Substitutions in a nanobody against a STAS domain-containing protein

The target is a STAS domain-containing protein from unclassified Acidobacteriota.

Target sequence: MTNIGIKERRVEGVTILDADGQGRICLRFGASTVPLPKAVQSLLEEGQNHILLNLAGVTYIDADGLLELVSTWITLNENGGQIKVVHLTPKLRELMANTKVLTLFEVYENESQAVDSFGNCTFATAQ

Starting nanobody, numbered sequentially along the chain: EVQLVESGGGTVQPGGSLRLSCEVSGTDWDILIMGWDRQAPGKQRELVATISSNGRIKYADSVKGRFAISRDKDKNTVYLEMNNLKPEDTAVYYCDVHTFSRDRLLLWHSWGQGTQVTVSS

The predicted pose of the binder on its target:
């Protein structure tokens, strides 16, 4: 499979993006291919600013896909939103660590914990 | 062209402290991740600490509780405060930076020449 498919659902004010697939590049909504940064921009315009990316079904992402994740993080961060990750596979964690991209993301081991994290206090950074 | 100016290395006794700094200039791309790697003689380069543009921090397990990374956003400068230094901390320390262009969809990695830290009894 050369693309990663995404299914959207909502839980307690959090938009969960369930990613499934292997390979390069475009994250896809339904039958259409929409780059993840563009999809997230549309979600922001609809008022959805708490995004949880579920990567349980993804063991590999290519360089373009990784850069789209970075661009997505920047888009949300600049527009008052947040993106967090749940179920990061060991292989994908290694890739993100080796490229230092892992530093950008809060990663959770289960969905309930991740969803609850959006309702808690904002962590003060760079103290 | 991205330029990194490192300072603060030197020789200290075990238990001592040093503060490294690295100023980044020469780019109008987003400075997304700043950090420090180190390489001891005969060993592979390893991550020490990173800090993202919104302040999220990661440390290697071997330095947690002893080292603190911070940045000054106004000066594009990253610091590594190293306390309770041990002989195994002896290494060349490299400042690095990841810059990003959304227009080009590129993540660029730059690093300095390194600064020597020696912890000797």
């Amino acid at each position: 499979m050369t693309n990663i498919g995404i299914k959207e659902r909502r839980v307690e004010g959090v938009t969960i993006l369930d990613a499934d697939g292997q390979g390069r590049i475009c994250l896809r909504f339904g039958a259409s291919t929409v780059p993840l940064p563009k999809a997230v921009q549309s979600l922001l315009e609809e008022g959805q600013n708490h995004i949880l990316l579920n990567l349980a079904g993804v063991t590999y992402i290519d360089a373009d896909g990784l850069l789209e994740l970075v661009s997505t993080w920047i888009t949300l961060n600049e527009n008052g939103g947040q993106i967090k990750v749940v179920h990061l596979t060991p292989k994908l964690r290694e890739l993100m660590a080796n490229t230092k991209v892992l530093t950008l993301f809060e990663v959770y081991e289960n969905e309930s914990q991740a969803v609850d994290s959006f309702g808690n206090c904002t962590f003060a950074t760079a103290q | 062209e991205v330029q990194l100016v490192e300072s603060g290395g030197g020789t200290v006794q075990p238990g001592g402290s040093l503060r490294l700094s690295c100023e980044v200039s020469g780019t109008d791309w987003d400075i997304l991740i700043m950090g420090w790697d180190r390489q001891a003689p005969g060993k592979q380069r390893e991550l020490v600490a990173t800090i993202s543009s919104n302040g999220r921090i990661k440390y290697a397990d071997s330095v947690k509780g002893r080292f603190a990374i911070s940045r000054d956003k106004d000066k594009n400068t990253v610091y590594l405060e190293m306390n309770n230094l041990k002989p195994e901390d002896t290494a060349v320390y490299y400042c690095d930076v990841h810059t990003f262009s959304r227009d080009r969809l590129l993540l660029w990695h730059s690093w300095g020449q390194g600064t020597q830290v020696t912890v000797s009894s």

All structures and outcomes are computational predictions of the binding interface, not measurements.

If the binder takes on R102Y, its engagement with the target is predicted to be severely impaired. Arg102 in CDR3 lies against target Ile74 and forms a salt bridge with Glu78. The tyrosine variant cannot be placed reliably on the target, so the contacts leave the cause open. The starting design remains the incumbent.

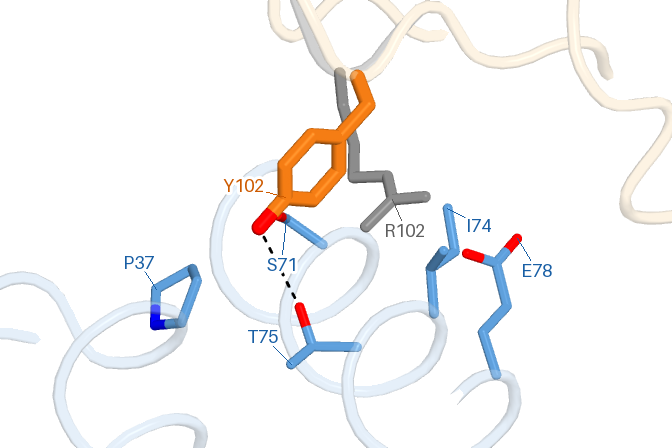
R102Y near target Ile74 and Glu78, with the old side chain gray, the new one orange and target residues blue. These views use one predicted model apiece and draw its polar contacts as dashes; the text follows the consensus of the predictions, so the two can differ.

I33W is a large predicted loss for binding. Ile33 in CDR1 rests against target Lys100 and Leu104, and the variant yields no dependable complex. The site may be too tight for an indole ring, and isoleucine stays.

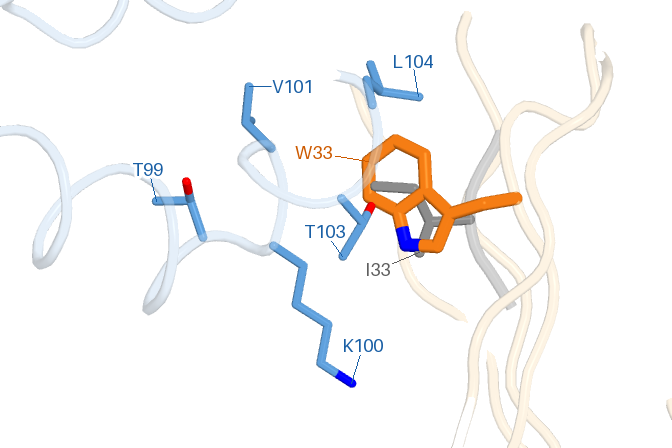
I33W near target Lys100, Thr103 and Leu104.

After K58I, the computed affinity is higher. Lys58 in CDR2 contacts target Leu102 and Thr103, while isoleucine contacts Thr103. This uncharged patch plausibly suits a compact hydrophobic side chain better than a flexible, charged one. The variant becomes the incumbent.

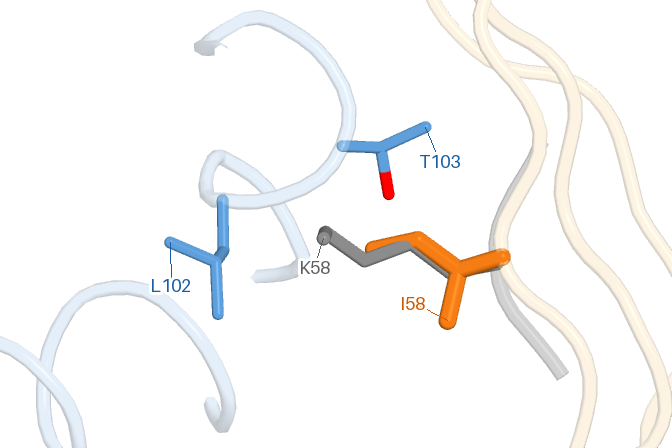
K58I beside target Leu102 and Thr103.

The S53V, F100V and L107F substitutions together compromise predicted affinity. Val53 in CDR2 makes firmer contact with target Trp73. In CDR3, Val100 keeps target Ile74 but gives up Val70 and Ser71, and Phe107 finds no stable partner. The salt bridge to target Glu78 also passes from binder Arg102 to Arg104. Reduced coverage of the target helix may explain the decline, although no substitution is isolated. None is kept.

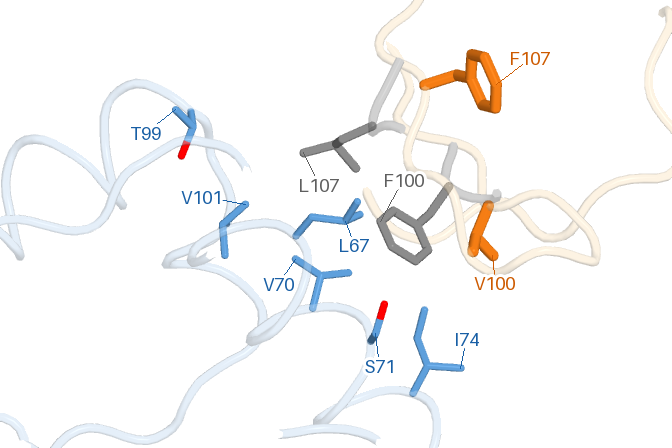
F100V and L107F with target Leu67, Val70, Ser71 and Ile74.

Relative to the incumbent, modelled affinity following T50R and D96E decreases sharply. Thr50 in CDR2 hydrogen-bonds to target Thr103, and Asp96 in CDR3 pairs with target Lys100. No credible binding arrangement emerges for the variant, which is discarded. The longer side chains may crowd the site, and arginine may repel target Lys100, but their effects cannot be separated.

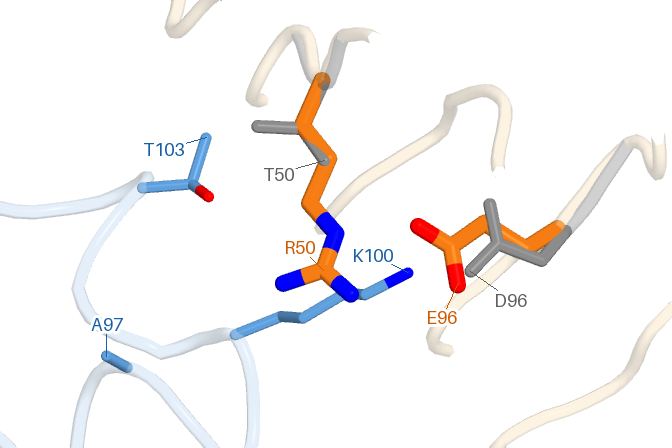
T50R and D96E laid onto the earlier design's pose, near target Lys100 and Thr103.

If the binder takes on I33L, T50V and L105F, its engagement is expected to be impaired. Leu33 keeps the same partners, and Phe105 in CDR3 turns a marginal contact into packing against target Leu67 and Glu68. Val50 still touches target Thr103 but lacks the hydroxyl to hydrogen-bond with it, a plausible source of the loss. The incumbent stands.

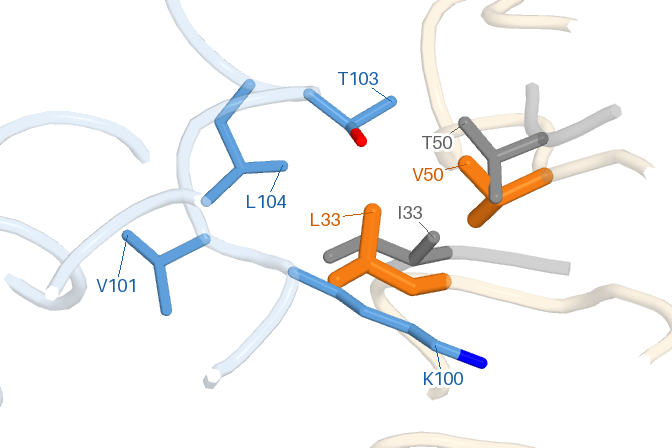
I33L and T50V with target Lys100, Thr103 and Leu104.

F100Y with L105V is a predicted gain for binding. Tyr100 preserves the aromatic packing against target Val70 and Ile74 and adds a hydrogen bond to Ser71. Val105 settles against target Leu67, which leucine only grazes. Either change could improve the fit of CDR3 along this helix, and both are carried forward.

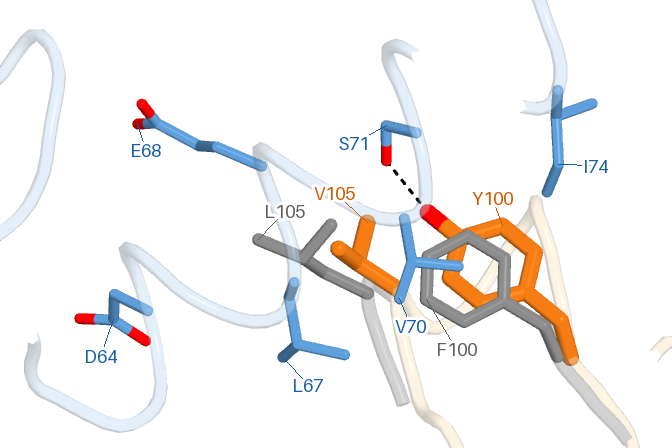
F100Y and L105V with target Leu67, Val70, Ser71 and Ile74.

After S53I, the predicted affinity is about the same. Isoleucine lies against target Trp73, which serine scarcely reaches, but the added hydrophobic contact brings no evident benefit. The binder keeps Ser53.

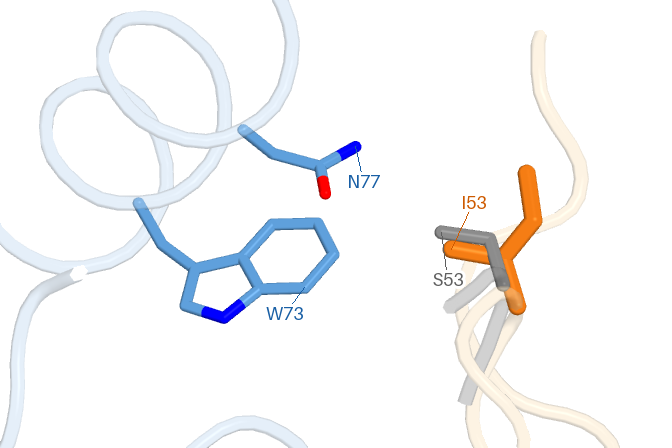
S53I beside target Trp73 and Asn77.

The N54T substitution largely spares computed affinity. Threonine at this CDR2 position retains the contact with target Trp73 and loses the hydrogen bond to Asn77, suggesting that this bond contributes little. The incumbent is unchanged.

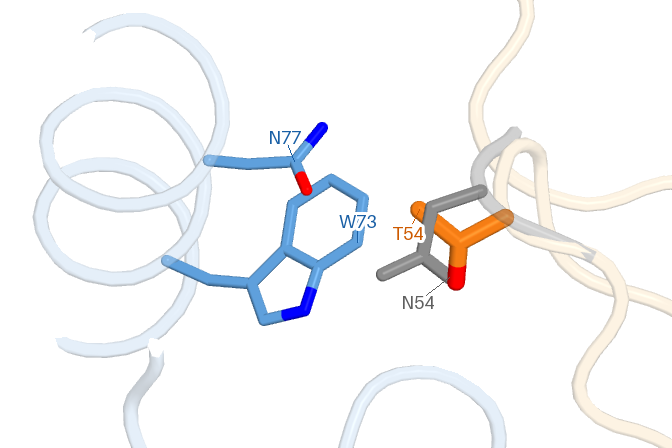
N54T beside target Trp73 and Asn77.

Predicted affinity following I33V and I51V, with the incumbent as reference, decreases. Val33 still meets target Thr103 and Leu104 but no longer reaches Lys100, while position 51 in CDR2 only brushes target Thr103 with either residue. The shorter side chain at position 33 is the likelier cause, though it is not tested alone. Neither substitution is kept.

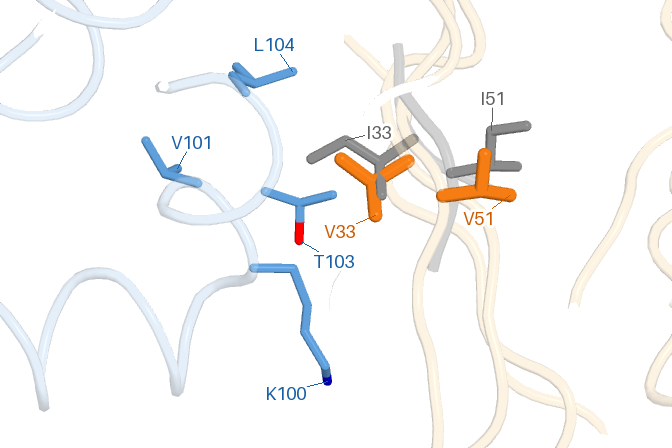
I33V and I51V with target Lys100, Thr103 and Leu104.

If the binder takes on T50S, its engagement is expected to be roughly preserved. Serine keeps the packing and hydrogen bond with target Thr103, although contact with Lys100 lapses, as does the bond from binder Arg56 to the target Thr103 backbone. Alongside the earlier valine variant, this suggests that the hydroxyl matters more than the methyl group. Thr50 is retained.

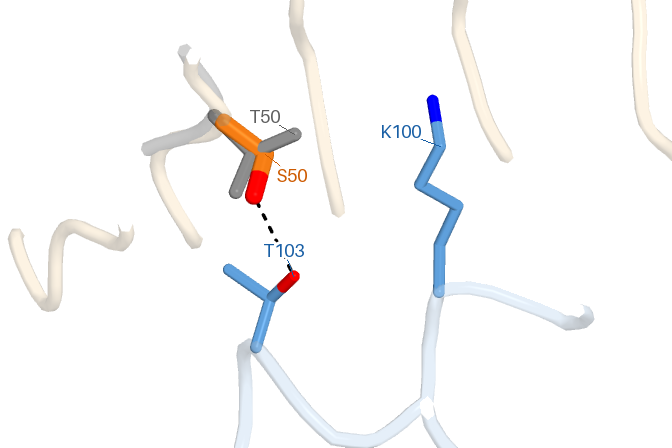
T50S beside target Lys100 and Thr103.

The combination of D30L, S52A and I57K is a modelled gain for binding. Asp30 in CDR1 sits near the similarly charged target Glu78, and leucine removes that charge while packing against target Ile74. Neighbouring binder Leu32 gains contact with target Trp73 and Leu104. In CDR2, Ala52 touches target Thr103 as serine does, and position 57 has no lasting contact either way. The contacts point to D30L without isolating it, and all three substitutions enter the incumbent.

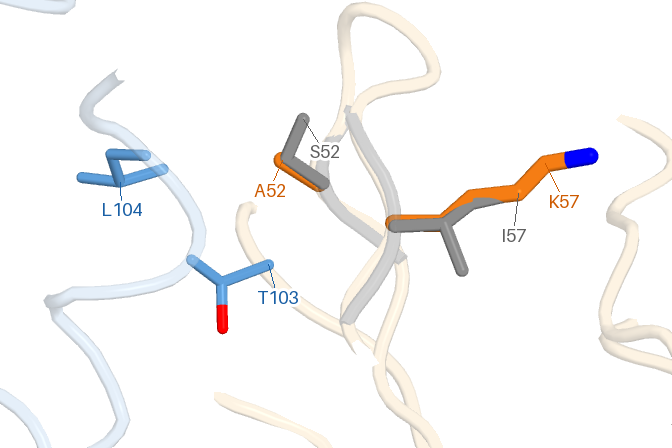
S52A and I57K with target Thr103 and Leu104.

After S53I, R102Y and R104T, the computed affinity is essentially the same. Ile53 again meets target Trp73, and binder position 104 remains without a steady partner. Tyr102 exchanges the salt bridge to target Glu78 for a hydrogen bond and packs against Ile74 and Glu78, which may compensate. The contrast with R102Y in the starting design suggests that its effect depends on the surrounding sequence. The variant is not adopted.

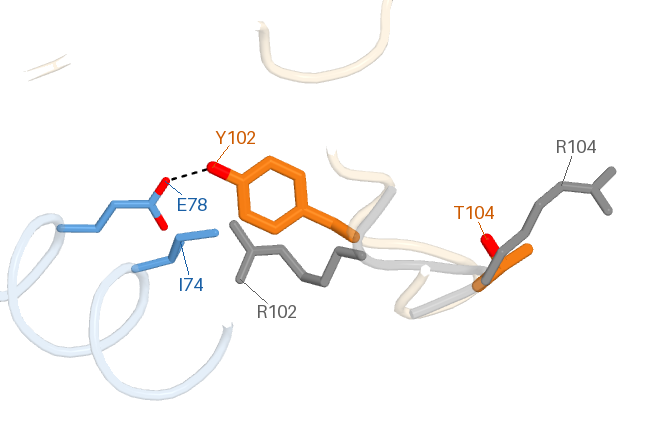
R102Y and R104T with target Ile74 and Glu78.

The L30E, L106F and L107Y substitutions compromise predicted affinity. Glu30 forfeits the contact with target Ile74 and returns a negative charge to the vicinity of Glu78. The new CDR3 aromatics offer little: Phe106 loses a faint contact with target Leu67, and Tyr107 stays peripheral. Renewed repulsion is a reasonable explanation, consistent with the gain when binder Asp30 is replaced. The incumbent stands.

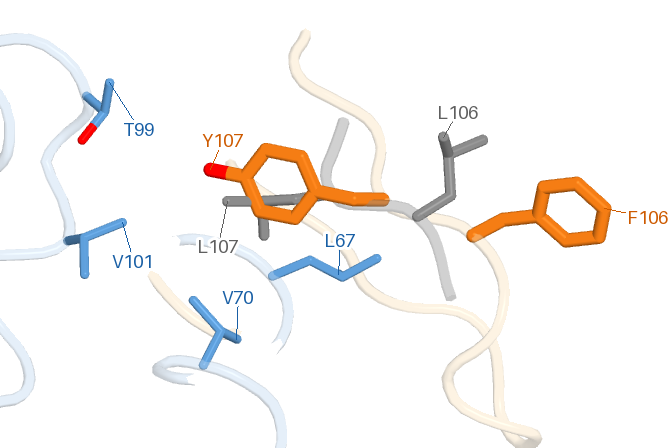
L106F and L107Y with target Leu67, Val70, Thr99 and Val101.

Relative to the incumbent, modelled affinity following T99R and R102Y is approximately maintained. Position 99 in CDR3 makes no persistent contact before or after, and binder Thr50 loses its packing against target Lys100. Tyr102 again replaces the salt bridge with a hydrogen bond to target Glu78 and packing against Ile74 and Glu78, apparently an even exchange. Neither substitution is carried forward.

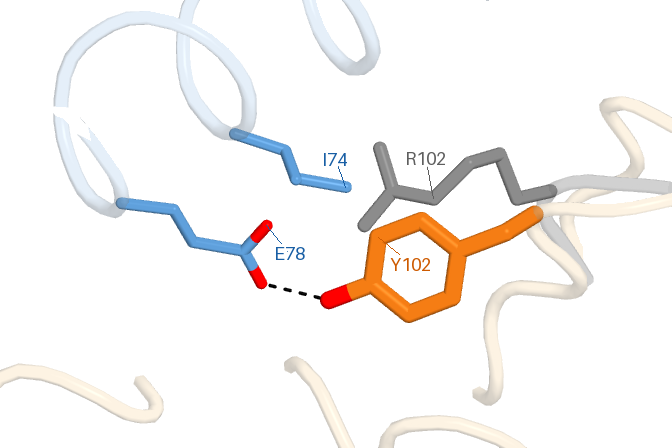
R102Y beside target Ile74 and Glu78.

If the binder takes on L32I, N54G and L107V, its engagement is predicted to be impaired. Ile32 retains target Ile74 but loses Trp73 and Leu104, Gly54 only skims target Trp73, and Val107 loses its already faint contacts. The salt bridge from binder Arg102 to target Glu78 also disappears. New contacts from binder Arg56, Tyr100 and Leu106 apparently fail to offset these losses, which cannot be assigned to a single substitution. The variant is set aside.

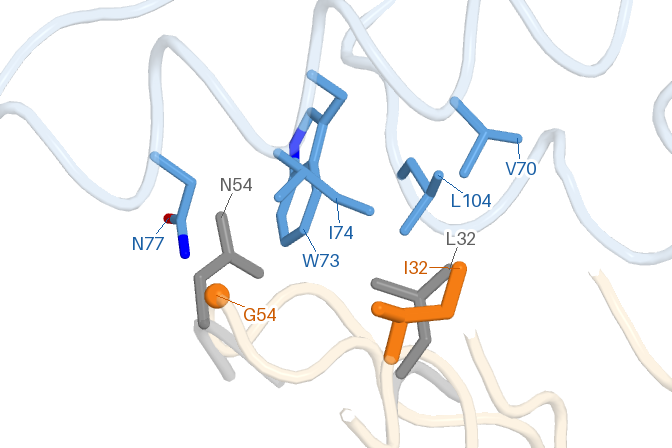
L32I and N54G with target Trp73, Ile74, Asn77 and Leu104.

The best design overall carries D30L, S52A, I57K, K58I, F100Y and L105V. It is predicted to bind far better than the starting nanobody, with a confidently modelled interface.

Final sequence: EVQLVESGGGTVQPGGSLRLSCEVSGTDWLILIMGWDRQAPGKQRELVATIASNGRKIYADSVKGRFAISRDKDKNTVYLEMNNLKPEDTAVYYCDVHTYSRDRVLLWHSWGQGTQVTVSS

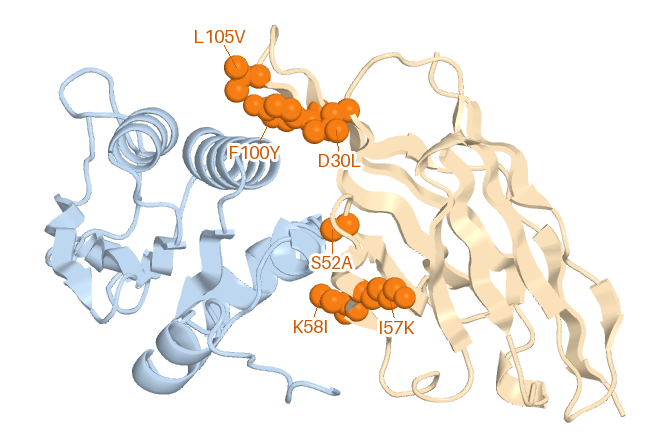
The final complex, with the target pale blue, the binder pale orange and side chains that differ from the start as orange spheres.

The predictions favor a binder that covers the target's helical face, from Leu67 to Ile74, with hydrophobic side chains. Binder Leu30, Leu32 and Val105 serve this role, together with Tyr100, whose ring packs against the helix and which also hydrogen-bonds to target Ser71. Target Lys100 is met by acidic binder residues, framework Asp37 and CDR3 Asp96, with Leu47 and His98 packed alongside. Around target Thr103 and Leu104, the favored binder has isoleucine at 33 and 58, a small hydroxyl-bearing residue at 50, and Arg56 bonding to the target backbone. Target Glu78 pairs with binder Arg102, for which tyrosine is a comparable alternative only in the later variants.

The predictions argue against tryptophan at binder position 33. Less directly, because the evidence comes from combined substitutions, they also disfavor an acid at 30, valine at 33 or 100, valine or arginine at 50, and reduced packing from 32 and 54. Extra hydrophobic bulk at 53 brings no predicted advantage.